Recognition of a Salmonella secretion system chaperone by a minibinder

The surface that the binder covered on this Salmonella secretion system chaperone was mostly helical and rich in leucine, with a few polar and charged side chains among the hydrophobic ones. The binder, a miniprotein of 63 residues, met it with its first and third helices and the loop following the first.

Target sequence: MKKDPTLQQAHDTMRFFRRGGSLRMLLDDDVTQPLNTLYRYATQLMEVKEFAGAARLFQLLTIYDAWSFDYWFRLGECCQAQKHWGEAIYAYGRAAQIKIDAPQAPWAAAECYLACDNVCYAIKALKAVVRICGEVSEHQILRQRAEKMLQQLSDRS

Starting binder sequence: RRRRDASSFLVFVTLRALGVPLPDSFSPDEIEQFERAARRGEFSSGAGSIVSIATALVAYIKS

At the outset, the binder's first helix lay along target Pro34, Leu38 and Leu57, its loop passed target Tyr41, and its third helix reached target Met14, Leu23 and Ile63. All structures were computed, and each mutation's effect was inferred from the modelled interface rather than measured. Every trial mutated the best binder so far, called the reference, and was judged against it.

1. With tyrosine in place of Pro23 and histidine in place of Ser52, predicted affinity fell. The loop proline had rested against target Tyr41, while the serine only grazed target Gln9. The variant could not be placed reliably on the target, so its contacts were unknown and neither mutation could be singled out.

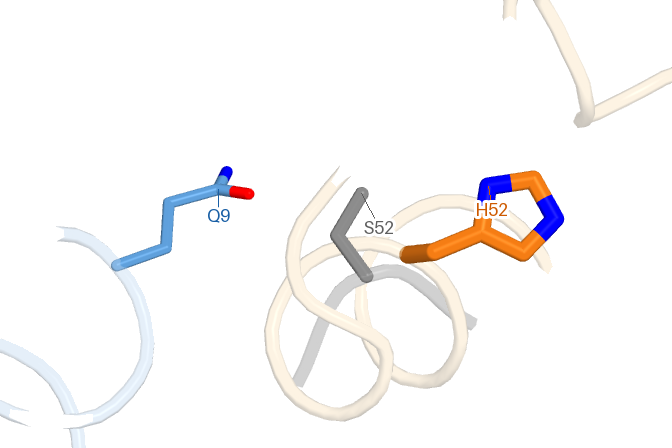
Histidine in place of binder Ser52 near target Gln9, overlaid on the earlier pose, with the old side chain gray, the new one orange and the target blue. Only one of the repeated predictions is pictured each time, with dashes for its possible hydrogen bonds; a bond that most other predictions lack is treated as absent in the text.

2. Tyrosine in place of Leu18 and glutamate in place of Ser49 were predicted to diminish binding. The leucine had nestled against target Leu57 and Leu60, whereas the serine had no regular partner. No dependable pose emerged; a larger, more polar ring may have fitted poorly among leucines, or the new charge may have interfered.

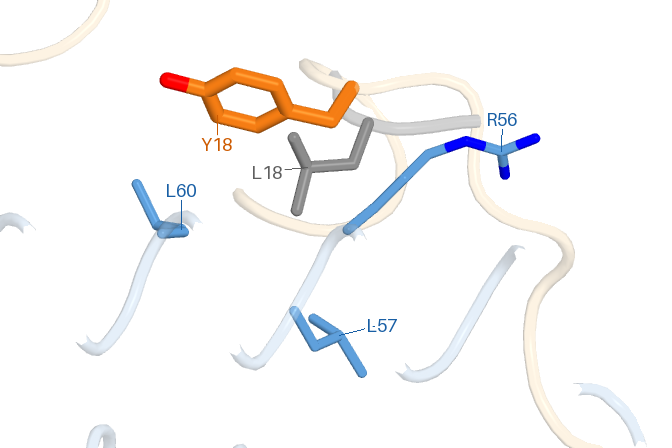
Tyrosine in place of binder Leu18, overlaid on the earlier pose beside target Arg56, Leu57 and Leu60.

3. Tyrosine in place of Leu22 was predicted to be deleterious. This loop leucine had only brushed target Tyr41, and the variant's position was uncertain, so the contacts did not explain the loss.

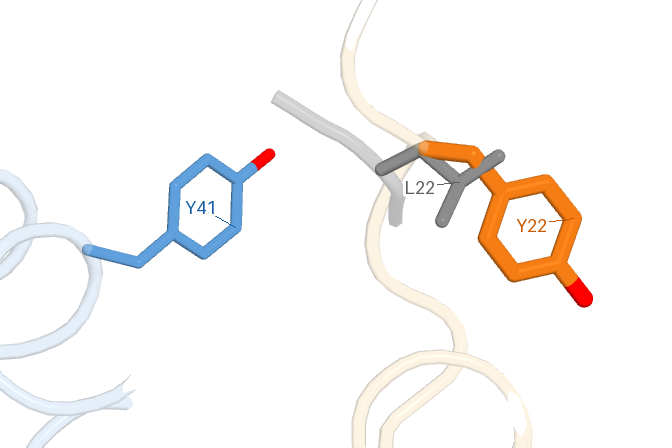
Tyrosine in place of binder Leu22, with target Tyr41.

4. With serine in place of Gly46 and glutamate in place of Tyr60, predicted affinity rose sharply, and both mutations entered the reference. In the third helix, the glycine had lacked a steady partner, but the serine lightly touched target Leu27, Asp28 and Val31. The tyrosine had leaned on target Met14 and hydrogen-bonded to target Arg18; the glutamate instead formed a salt bridge with that positively charged arginine. Binder Leu18 also gained a backbone hydrogen bond to target Arg56, and binder Ile50 settled against target Leu27. These changes suggested a broader reseating, for which neither mutation alone could be credited.

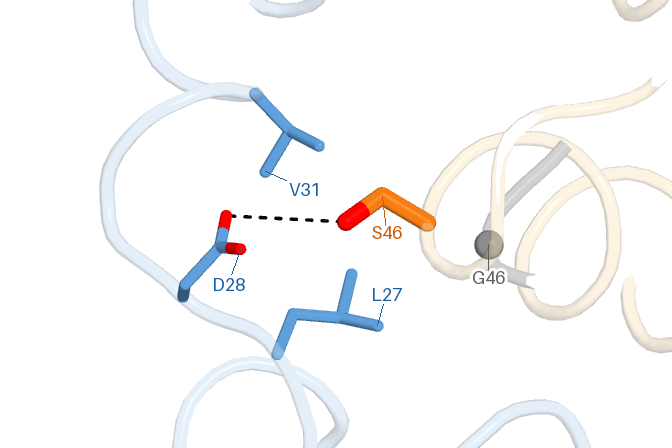
Serine in place of binder Gly46 near target Leu27, Asp28 and Val31, with the old binder overlaid on the new pose.

5. Tyrosine in place of Ser44 was predicted to diminish binding greatly. The serine had made no persistent target contact, yet the variant had no reliable pose. The contacts offered no explanation, although the loop may have needed a small residue here.

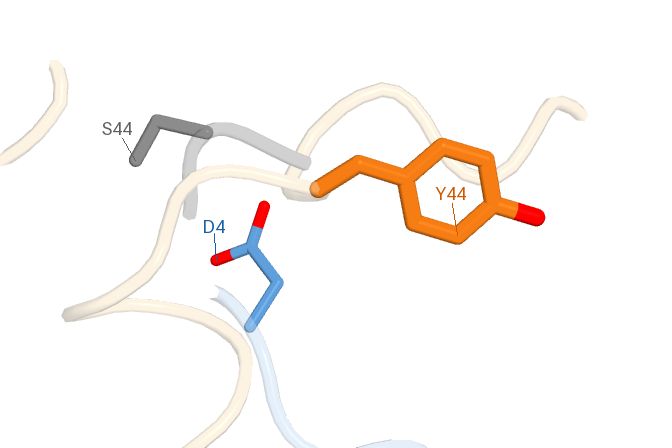
Tyrosine in place of binder Ser44, overlaid on the earlier pose with target Asp4.

6. Tyrosine in place of Leu10, phenylalanine in place of Thr14 and tryptophan in place of Val20 came together, and predicted affinity decreased steeply. On the target, the leucine had met Pro34, the threonine Leu38, and the valine Gly53 and Arg56. Three aromatic side chains plausibly overcrowded this face, but there was no trustworthy pose to confirm it.

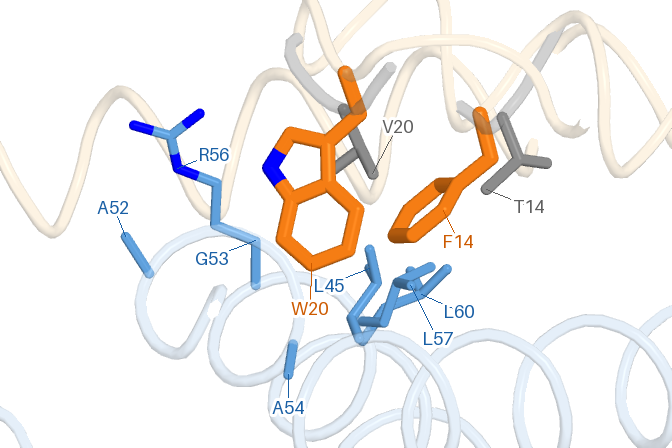
Tryptophan in place of binder Val20 and phenylalanine in place of Thr14, overlaid on the earlier pose near target Gly53, Arg56, Leu57 and Leu60.

7. Serine in place of Leu15 and aspartate in place of Ser49 were predicted to be strongly deleterious. The leucine had spanned target Leu38, Tyr41 and Leu57, and binder Ser49 had skimmed target Leu27. The variant's placement was unresolved. Removing a central hydrophobic side chain and setting a charge beside a leucine were both plausible causes.

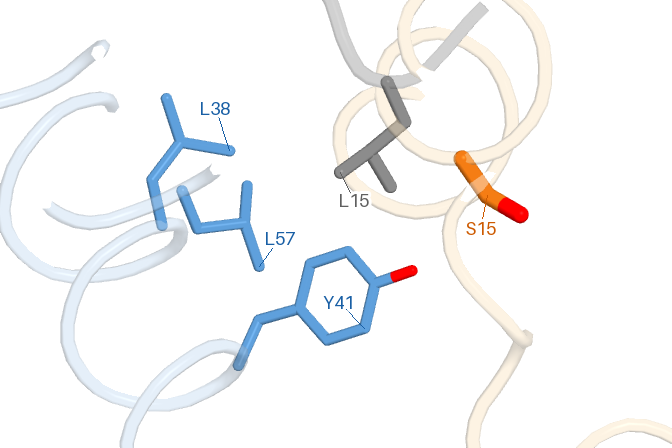
Serine in place of binder Leu15, with target Leu38, Tyr41 and Leu57.

8. With isoleucine in place of Pro23 and threonine in place of Ala54, predicted affinity fell sharply. The proline had lain against target Tyr41 and the alanine had just reached target Leu60; their replacements could not be positioned with confidence. Both trials that removed Pro23 lost ground, perhaps because its rigid ring shaped the loop, but each included a second mutation.

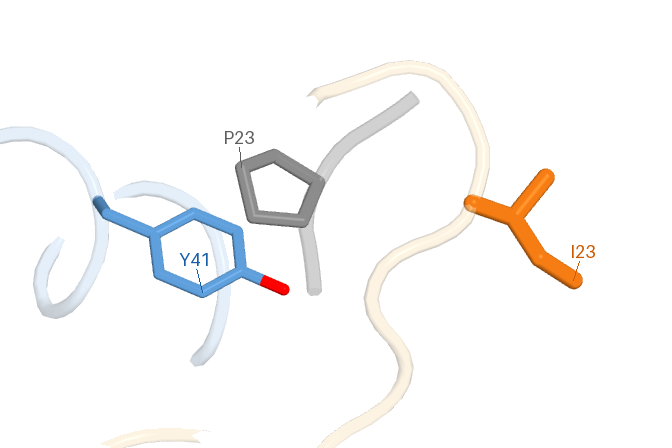
Isoleucine in place of binder Pro23, overlaid on the earlier pose beside target Tyr41.

9. Isoleucine in place of Ser49 was predicted to boost binding, and the variant became the reference. Where the serine had scarcely met target Leu27, the isoleucine packed against both Leu23 and Leu27, probably helping by burying their hydrophobic surface. Binder Ser46 also gained a hydrogen bond to the backbone of target Asp28. The improvement came despite lost contacts between binder Val20 and target Arg56, and between binder Ile53 and target Phe17.

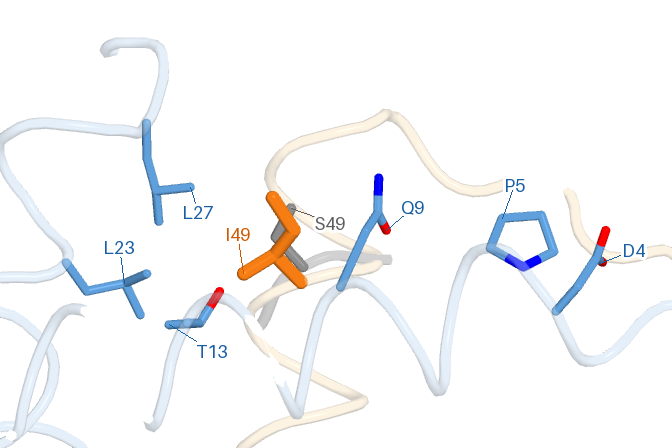
Isoleucine in place of binder Ser49, with target residues including Leu23 and Leu27.

10. Isoleucine in place of Leu10 was predicted to be neutral and was not kept. The leucine had touched target Val31 and Pro34, while its isomer retained only Pro34. Binder Ser7 lost its Pro34 contact, but binder Val20 and Ile50 picked up target Arg56 and Val31, respectively, which may have compensated.

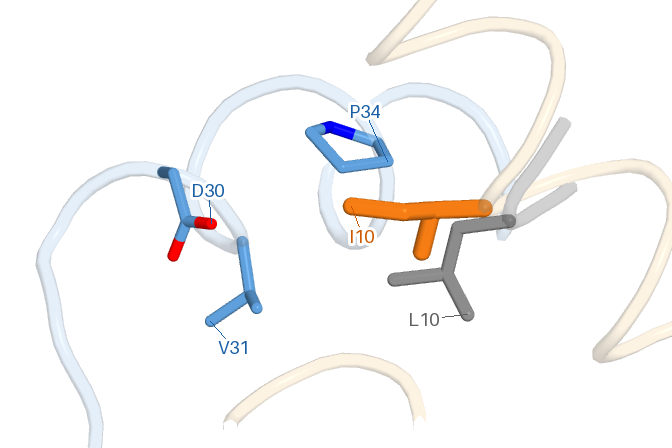
Isoleucine in place of binder Leu10, with target Asp30, Val31 and Pro34.

11. With tyrosine in place of Ser44 and threonine in place of Ile49, predicted affinity decreased greatly. By now the serine hydrogen-bonded to target Asp30, whereas the tyrosine found no lasting partner. The smaller threonine kept target Leu27 but lost Leu23, and binder Ser46 lost its hold on target Leu27 and Asp28. Either mutation could have contributed, although the tyrosine alone had been costly in trial 5.

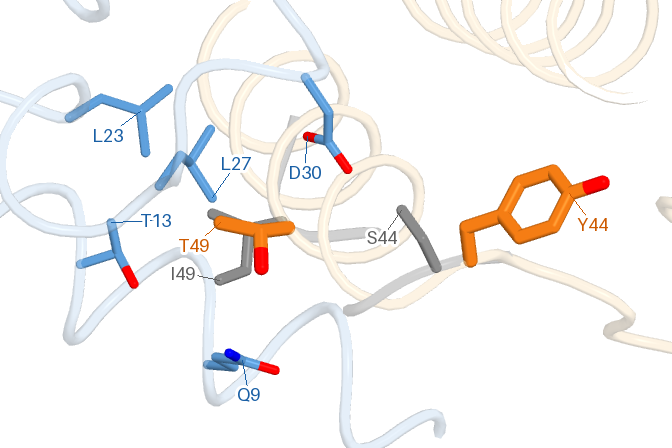
Threonine in place of binder Ile49 and tyrosine in place of Ser44, with target Leu23, Leu27 and Asp30.

12. Glutamate in place of Leu10 and lysine in place of Ala47 were predicted to diminish binding severely. The leucine's packing against target Val31 and Pro34 dwindled to a glancing contact with Pro34. The lysine grazed target Val31, as the alanine had, and Asp30 as well, but formed no salt bridge. Binder Ser46 again lost target Leu27 and Asp28, although binder Gly19 and Val20 engaged target Arg56. Charged side chains probably suited the nonpolar valine and proline poorly.

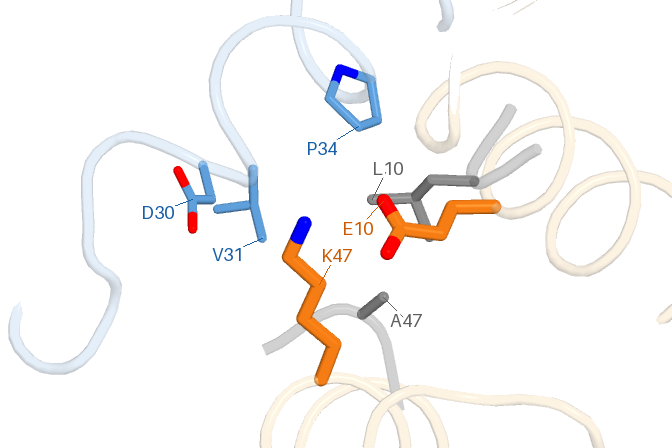
Glutamate in place of binder Leu10 and lysine in place of Ala47, with target Asp30, Val31 and Pro34.

13. Aspartate in place of Glu60 left predicted affinity about the same, and the reference stood. The glutamate no longer showed its salt bridge and merely brushed target Met14. The shorter aspartate had no steady contact, and binder Ile53 lost target Thr13, suggesting that this edge of the interface now contributed little.

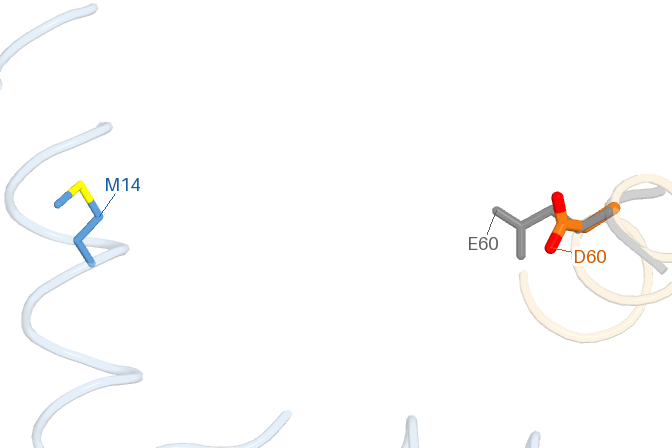
Aspartate in place of binder Glu60, with target Met14.

14. With threonine in place of Ser7 and tyrosine in place of Val11, predicted affinity fell steeply. The threonine preserved the serine's contact with target Pro34. The valine had fitted against target Pro34, Thr37 and Leu38, but the tyrosine exchanged Pro34 for Tyr41, and binder Ser46 parted from target Leu27. The bulky ring seemed the likelier cause, though it was not tested alone.

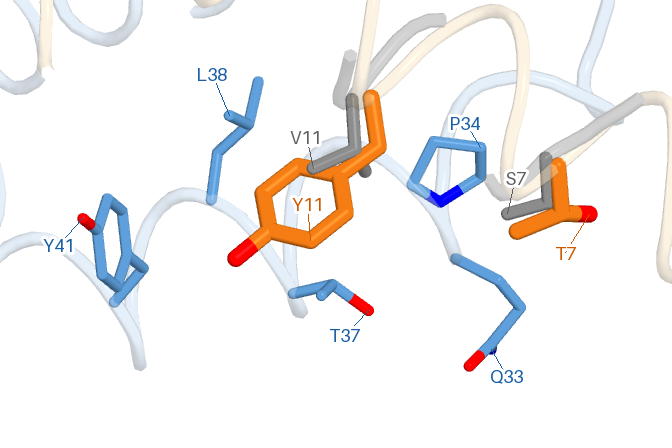
Tyrosine in place of binder Val11 and threonine in place of Ser7, with target Pro34, Thr37, Leu38 and Tyr41.

15. With isoleucine in place of Leu10, isoleucine in place of Val11 and glutamate in place of Gly19, predicted affinity increased, and all three were carried forward. Binder Ile10 kept target Pro34 but lost Val31. Binder Ile11 retained target Pro34, Thr37 and Leu38, perhaps filling the space better with its extra carbon. The glutamate turned a marginal contact with target Arg56 into a backbone hydrogen bond, rather than a salt bridge. Since Ile10 alone had been neutral, the gain probably involved one or both of the others.

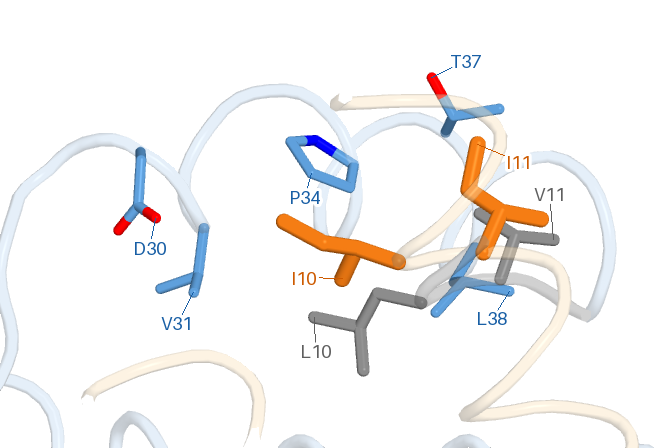
Isoleucines in place of binder Val11 and Leu10, with target Val31, Pro34, Thr37 and Leu38.

16. Valine in place of Thr14 was predicted to be neutral and was not adopted. These similarly shaped residues both rested on target Leu38, suggesting that the hydroxyl was dispensable. Binder Ala54 gained contact with target Leu60, while binder Ser7 lost target Pro34.

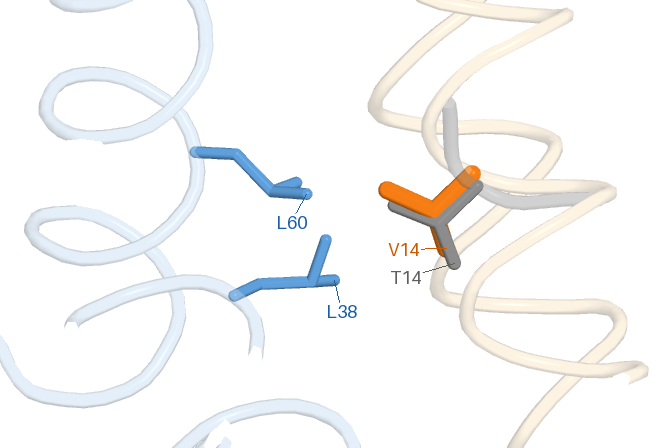
Valine in place of binder Thr14, with target Leu38 and Leu60.

17. Leucine in place of Ile50 and isoleucine in place of Leu57 left predicted affinity essentially unchanged, so the reference remained. Binder position 50 kept target Leu27 and traded Leu60 for Val31 and Leu35. Position 57 added target Arg56 to Gln59, Leu60 and Ile63, and binder Ile10 reached target Asp30. The isomers apparently offered comparable hydrophobic cover.

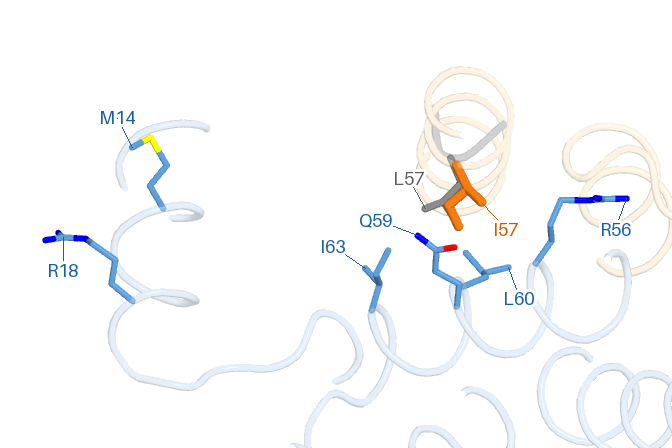
Isoleucine in place of binder Leu57, with target Arg56, Gln59, Leu60 and Ile63.

18. Methionine in place of Ile10, leucine in place of Ser44 and isoleucine in place of Ala56 were predicted to be highly deleterious. The methionine added target Val31 to Pro34, and the previously unengaged position 56 reached target Ala10 and Met14. However, the leucine could not keep the serine's hydrogen bond to target Asp30. Binder Ser46 also lost its bond to target Asp28, while binder Ile49 and Ser7 lost target Leu23 and Pro34, respectively. These losses seemingly outweighed the added packing.

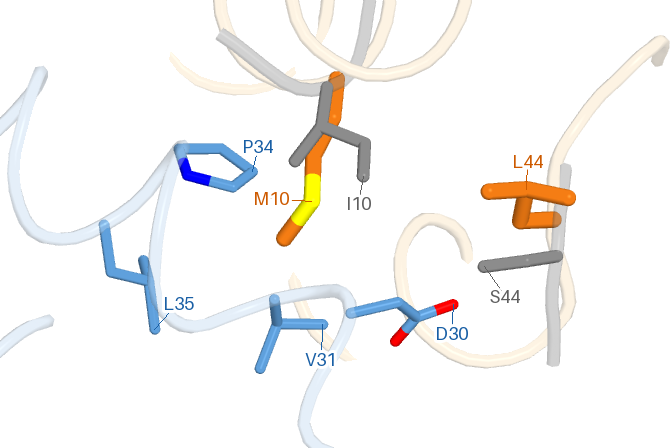
Methionine in place of binder Ile10 and leucine in place of Ser44, with target Asp30, Val31 and Pro34.

The best design was that of trial 15, with predicted affinity far above the start. It differed from the starting binder by Ile10, Ile11, Glu19, Ser46, Ile49 and Glu60.

Final binder sequence: RRRRDASSFIIFVTLRALEVPLPDSFSPDEIEQFERAARRGEFSSSAGIIVSIATALVAEIKS

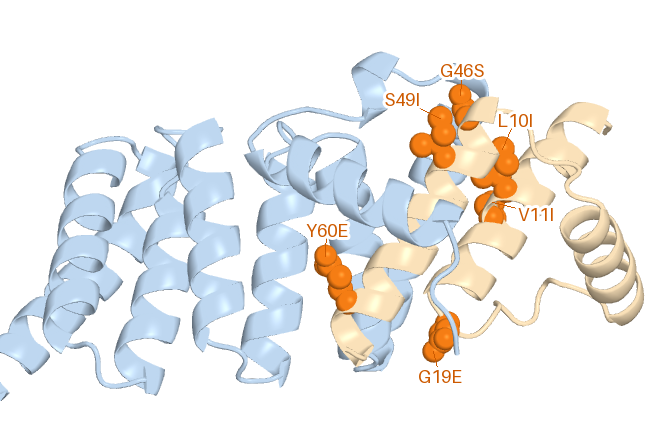
The final complex, with the target pale blue, the binder pale orange and the side chains that differ from the start as orange spheres.

The predictions favored a binder that met this target's leucine-rich surface with aliphatic side chains. In the first helix, binder Ile11, Leu15 and Leu18 covered target Pro34, Leu38, Leu57 and Leu60, supported by leucine or isoleucine at position 10 and threonine or valine at 14. In the third helix, binder Ile49 against target Leu23 and Leu27 was the one improvement traced to a single mutation, and Ile50, Ile53 and Leu57 extended the hydrophobic face. Around this core, the favored design had small polar residues, Ser44 and Ser46, bonded to target Asp30 and the backbone of Asp28, along with backbone hydrogen bonds to target Tyr41 and Arg56.

The predictions disfavored tyrosine at binder positions 22 and 44. On the weaker evidence of combined mutations, they also argued against aromatic bulk at 10, 11, 14, 18 and 20, charge at 10, 47 and 49, leucine at 44, and the removal of Leu15 or Pro23.